# Binder design review: a PadR domain protein

The target was the transcription regulator PadR N-terminal domain-containing protein from Pseudomonadota.

Target sequence: MQRRFAFGGRRGPDGVHHGHDGPGHDGPGHGGRGHGHGRFRGGRLRRLLEHGDLRLLVLHLIAEKPRHGYEIIKAIEDLAGGAYAPSPGVVYPTLAMLEDLGQVTGTTEGSRKSFTLTAEGTEALTANRKAVDTILERIGQEQAHEPALPVIRAMENLKTALRLKRGSGAISPAVAREIAALIDQAARSIEEL

Starting binder sequence: PESLAEFLQKYSSDMGPADKLIILIEAIAEYGEISYYDMKKVLEMIKDQLTPEQKEMLEKILESLKNGDYEQAIEQIKELIQNMFEEDEANQ

Predicted structure:
């Protein structure tokens, strides 16, 4: 399998994400292997958005308030109920294109660049209002068809907590046993539902 | 682009250092086999924009990457990003 950096294109890293550690899979993104955070479910939404709809969604989000690129990624993830987050490799080229078109303007704010909507961006949103509304409706429909979404979110929170605990140093055998007991207790409680 | 450093030069050269680190985390998480050299080049791109404390954190990241401890490197990069956000807040 040939690997390459392909940002903003069709060459997203489907299924090649390094995920050989179960509890260590916490990055934003896609791919079927090694990630449990809604990646299989996000594949449909990812395909829909990254065939050109992402530009309009990003514009819509910046119209609500000025945002950094990271905040745009987070806002899309929240809008999709945690089931999908676009990669920085797609979002940042989209922002660069919008800025080149004069539809947003970027200003450096400390360690991050912030984007605000321009008059040209407002015109683009107005001209494409139906398409924006359709995008938002499709996202809402995808969420409504996933009753397990709160469970998926809770699992991702647990994975993140475990990753952060390991990142603070080696987990002692005593701590590992306590973590295992908590997880086992949750599993037994779920069985009684 | 054939490397992450070339991508950043092309699409985000005027982005802030935290923006570049967020892209680096994604590249490590998504591609898995980015060379130590390529990751080091990205970190060098932001070094002159860092406080002395942040440069010390960057050196720890480089050590983790050199040792192949990518999970640790990702966590250390996240800590550096958080430190940058805290510095941004303090300077407002």

All complexes were computer models, so every binding outcome is a prediction rather than a measurement.

## Helix 5 and the target's S111 loop

Candidate 1 combined I34T with D88E and was predicted to be neutral, leaving the starting binder as the reference. Binder D88 had rested against target G110 and S111, hydrogen bonding to the serine's side chain and backbone. In a shifted pose, the longer glutamate kept those bonds and exchanged the G110 contact for a salt bridge to target R112. Binder position 34 had no stable partner on the target in either form.

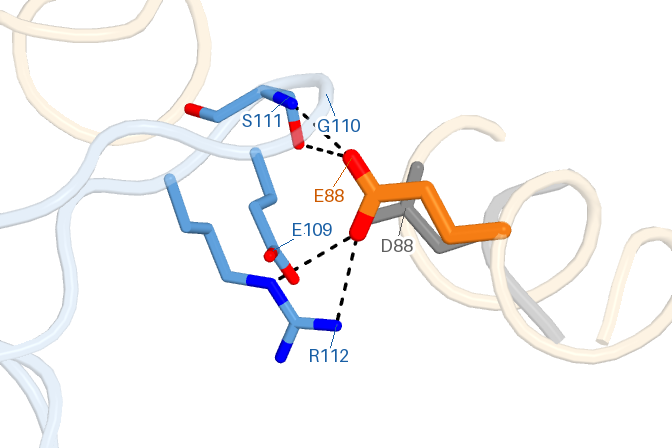
D88E beside target G110, S111 and R112, with the old side chain in gray, the new one in orange and target residues in blue. Each close-up shows one of several predicted models, with close polar atoms joined by dashes; a bond that most other predictions lack is treated as absent in the text.

Candidate 2, E30W with D88H, was expected to reduce affinity and was set aside. Binder E30 had hydrogen bonded to the backbone of target H30, and D88 to target S111. Aromatic rings may have been poor substitutes for these carboxylates, but the binder could not be placed reliably enough to tell.

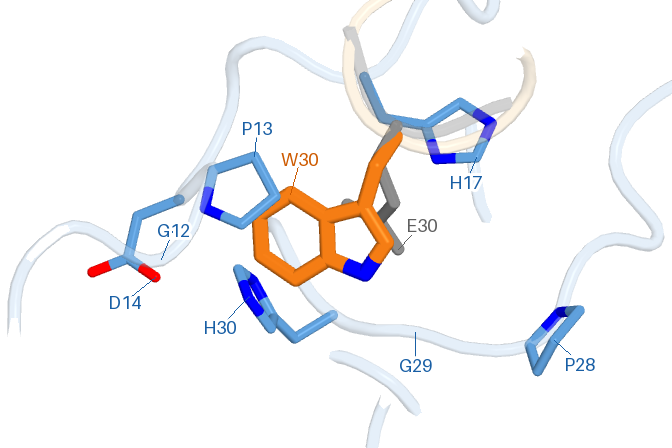
E30W overlaid on the reference pose, near target P13, H17 and H30.

For candidate 3, A18N with D88T, the predicted effect was negative. Both original residues had held target S111, binder A18 through a bond between backbones. Such a close approach may leave little room for asparagine, although the new pose was uncertain and either mutation could have been responsible.

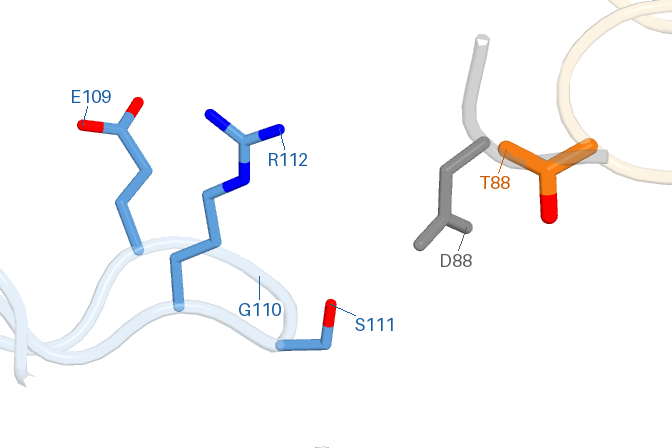
D88T beside target E109, G110, S111 and R112.

Candidate 4 paired I25A with D88N, and the modelled interaction got stronger, making it the reference. Binder N88 kept a hydrogen bond to target S111 but lost the one to its backbone, while position 25 made no lasting contact before or after. The binder shifted: its F7 reached target P88 and its Y11 reached Y92 and A96, while its F7 left P93 and its M15 left K113 and F115. That rearrangement may explain the gain, which could not be assigned to either mutation.

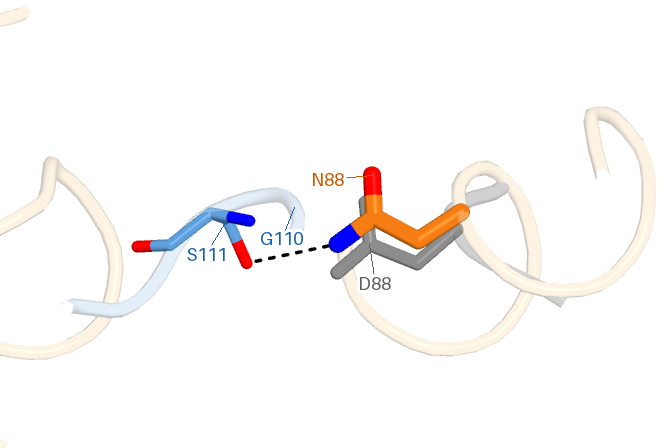
D88N beside target G110 and S111.

## Helix 2 and the loop leading into it

Candidate 5, E30D alone, was predicted to be deleterious. In the reference, binder E30 now hydrogen bonded to target R163 through a backbone group, and aspartate preserved that bond. However, the pose moved and binder L4 lost its contact with target F7, so the cost of the shorter side chain may have been indirect.

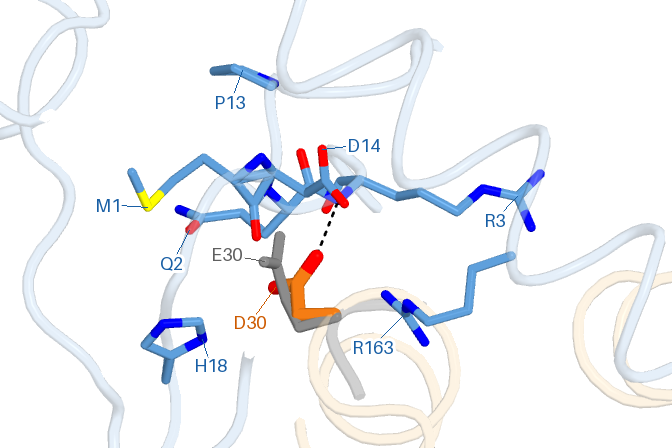
E30D with target residues including R3, H18 and R163.

Candidate 6 carried S13P and E71D and was expected to reduce affinity sharply. Binder S13 had made a backbone hydrogen bond with target K113, while binder E71 had touched L164, paired with K165 and hydrogen bonded to S168. Proline restricts a loop and aspartate shortens an acid's reach, but without a dependable pose neither explanation could be checked.

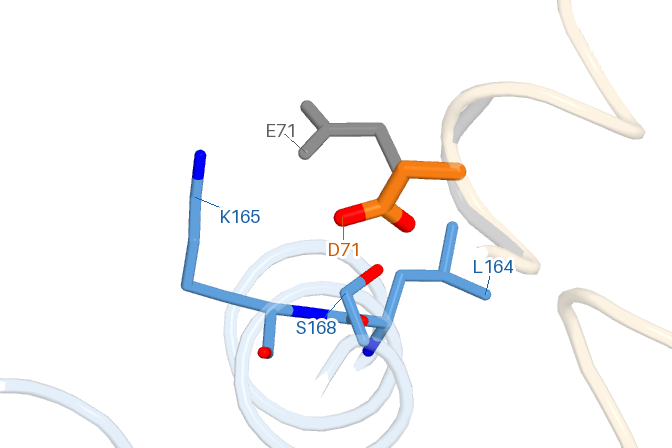
E71D overlaid on the reference pose, near target L164, K165 and S168.

With D14L, candidate 7, the modelled interaction became much stronger, and this design became the reference. Binder D14 had lain against target Y92 and F115, with its negative charge close to that of E99. Leucine kept the aromatic contacts and added target L95 and A96, although binder A18 lost touch with R112. As the only mutation, D14L accounted for the gain, probably by removing charge repulsion and filling a hydrophobic patch where a carboxylate would be costly to bury.

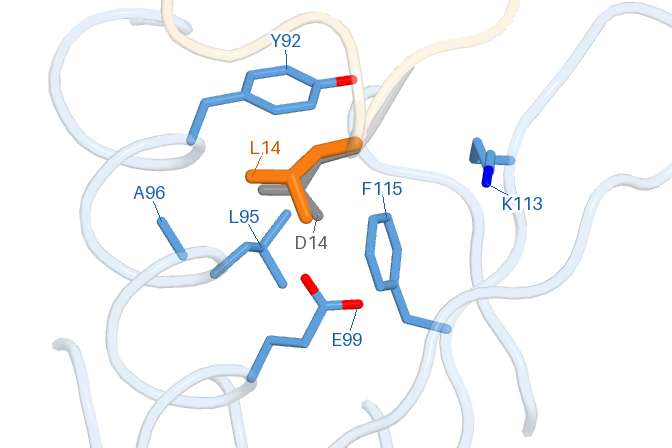
D14L among target Y92, L95, A96, E99 and F115.

## Helix 5 and the target helix around R163

Candidate 8, K78W with N88D, was expected to enhance affinity and took over as the reference. Binder K78 had lacked a consistent partner, whereas tryptophan lay against target R163 and L164, whose aliphatic portions could suit a broad ring. The restored D88 regained its bond to the backbone of target S111. As the pose adjusted, binder Q82 met target G167 and binder D19 lost its salt bridge to R112. Either mutation, or both, could have supplied the benefit.

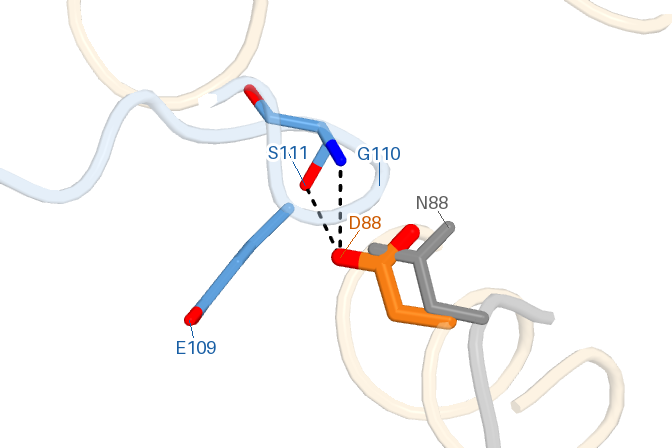
N88D beside target E109, G110 and S111.

The predicted effect of E86P, candidate 9, was negative. Binder E86 had only grazed target S168, and proline made no stable contact. Binder D19 recovered its salt bridge, but W78 lost target R163, and D88 lost target G110 and the bond to the S111 backbone. Proline lacks the amide hydrogen that a helix relies on, so it may have distorted helix 5 and displaced those residues.

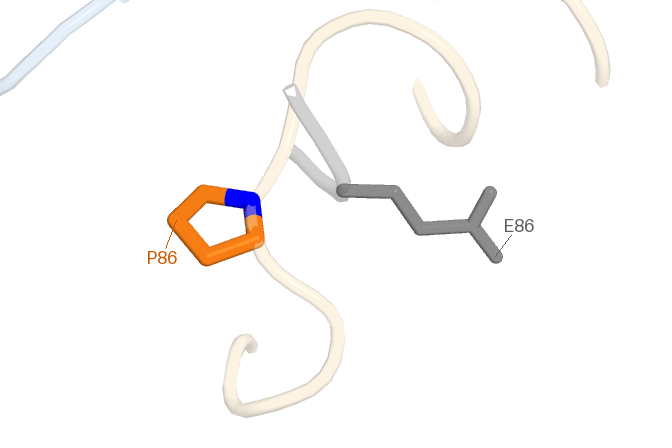
E86P, with no target residue near enough to be drawn.

## The face around target Y92

Candidate 10 joined M15W to I23F, and the modelled interaction got much weaker. Binder W15 still touched target Y92, and F23 added Y70 and I73 to the isoleucine's partners, P88 and Y92. Yet the binder shifted, separating its Y11 from target Y92, its L14 from L95 and its Q82 from G167. The extra bulk may have gained local contact at the expense of the wider fit.

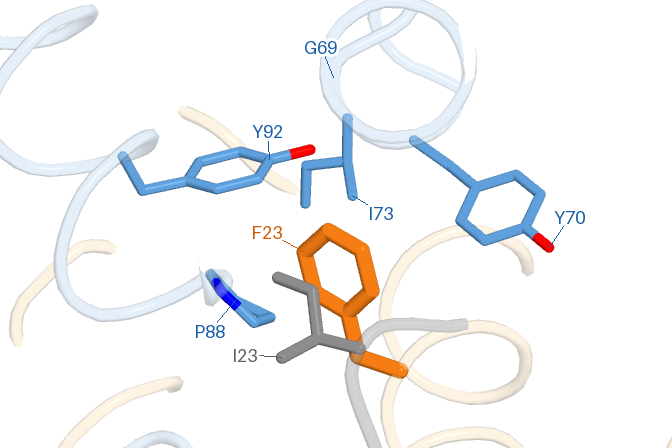
I23F among target Y70, I73, P88 and Y92.

Candidate 11, M15R with A29L, was predicted to be strongly deleterious. Binder M15 had leaned on target Y92, while A29 had no regular target contact. A charge beside the hydrophobic patch or crowding around helix 2 might have been at fault, but the complex was too uncertain to show new contacts.

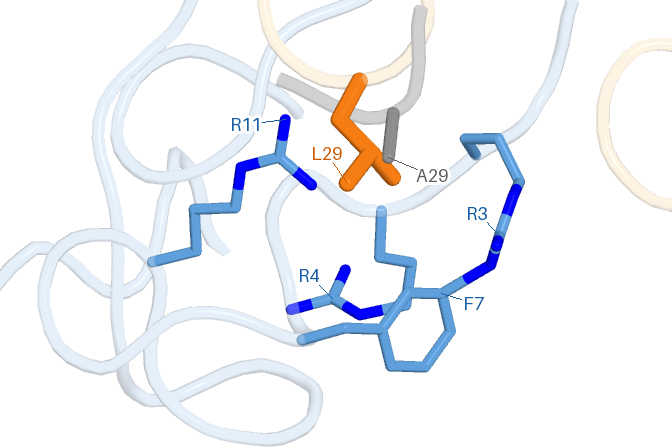
A29L overlaid on the reference pose, near target R3, R4, F7 and R11.

## The loop after helix 2

Candidate 12, E33V, was expected to leave affinity about the same and was not kept. Neither side chain engaged the target consistently, which suggested a peripheral position. The pose drifted, parting binder W78 from target R163 and binder Q82 from G167 without an evident penalty.

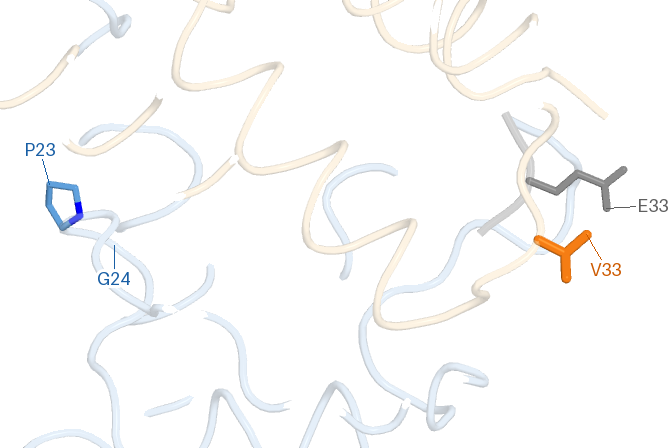
E33V near target P23 and G24.

For candidate 13, E33R with E71D, the predicted effect was neutral, and the reference stood. Binder R33 just brushed target R3. Binder E71 had no stable partner in this reference, whereas D71 touched and hydrogen bonded to target H20. These added contacts brought no net benefit, perhaps because exposed polar groups interact about as well with water.

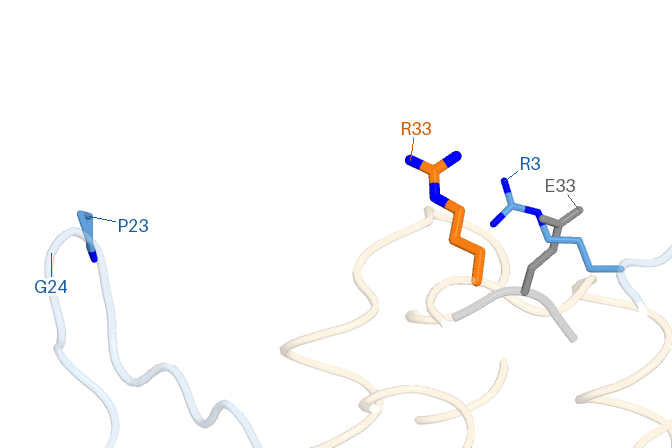
E33R near target R3, P23 and G24.

## The target's P88 to A96 helix

Candidate 14 combined S13P with I23V and left the modelled interaction essentially unchanged, so neither was adopted. Binder P13 retained the backbone bond to target K113. The smaller V23 kept target P88 but no longer reached Y92, and the contacts of binder W78 with R163 and Q82 with G167 lapsed. S13P and E71D had now each been tolerated in another pairing, so the large predicted loss in candidate 6 may have depended on their combination or on the earlier reference.

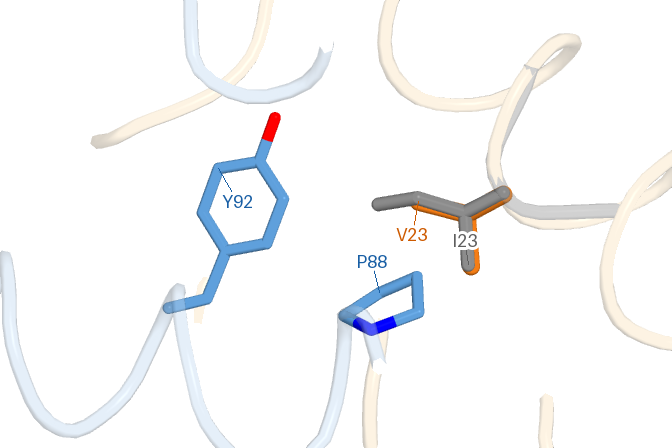
I23V beside target P88 and Y92.

Candidate 15, S13Y with M15Y, was expected to reduce affinity greatly. Binder Y13 kept the backbone bond to target K113 and Y15 stayed against Y92, but binder F7 and Y11 both lost that target tyrosine. The added rings may have pushed helix 1 aside. Every replacement of M15 had accompanied a large predicted loss, though always alongside another mutation.

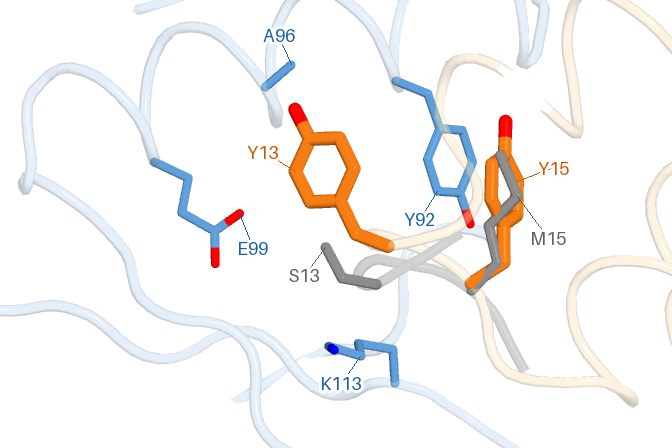
S13Y and M15Y near target Y92, A96, E99 and K113.

Candidate 16, F7I with Y11N, was predicted to be neutral and did not replace the reference. Binder I7 held target P88 and G89 but gave up Y92, while N11 held target Y92 and P93 but gave up A96. Elsewhere, binder D19 gained target Y70, while binder L14, W78 and Q82 lost L95, R163 and G167, respectively. The contacts did not explain why these losses were tolerated.

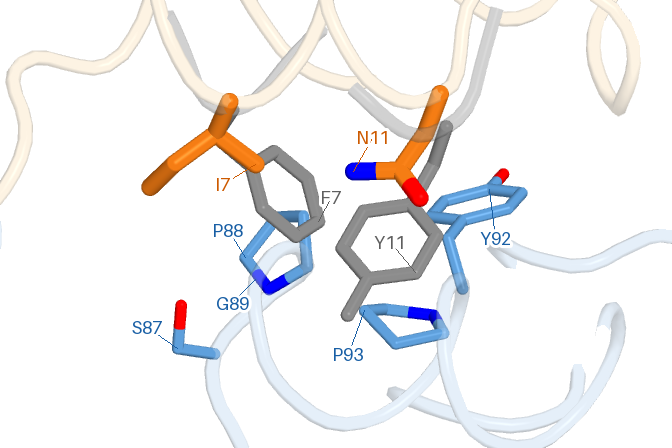
F7I and Y11N beside target P88, G89, Y92 and P93.

## The whole interface

Candidate 8 was the best design overall. It differed from the starting binder by D14L, I25A and K78W, with position 88 back at aspartate. Its interface was modelled with confidence, and its predicted interaction was much stronger than at the start.

Final binder sequence: PESLAEFLQKYSSLMGPADKLIILAEAIAEYGEISYYDMKKVLEMIKDQLTPEQKEMLEKILESLKNGDYEQAIEQIWELIQNMFEEDEANQ

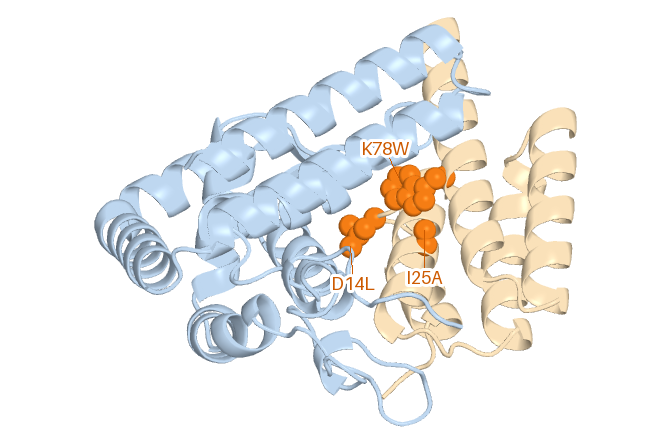
The final complex, with the target in pale blue, the binder in pale orange and side chains that differ from the start as orange spheres.

The predictions favored hydrophobic coverage around target Y92. The clearest preference was for leucine over aspartate at binder position 14, facing target Y92, L95, A96 and F115 beside the acidic E99. Binder F7, Y11, M15 and I23 completed this face. Smaller residues were tolerated at positions 7, 11 and 23, while flexible methionine remained the safest choice at 15.

Along target S111 to K113, the favored models relied on hydrogen bonds from binder S13, A18, D19 and D88, many involving backbone atoms. They supported keeping alanine at 18 and a hydrogen-bonding aspartate, asparagine or glutamate at 88. Tryptophan at binder position 78 extended the interface to target R163 and L164, although its contribution, like that of A25, was never isolated.

The predictions argued against proline at position 86 in helix 5 and against shortening binder E30. Less directly, paired mutations counted against aromatic or charged residues at 15, phenylalanine at 23, and histidine or threonine at 88. Changes at position 33 offered no advantage, and new contacts alone did not ensure a better predicted fit.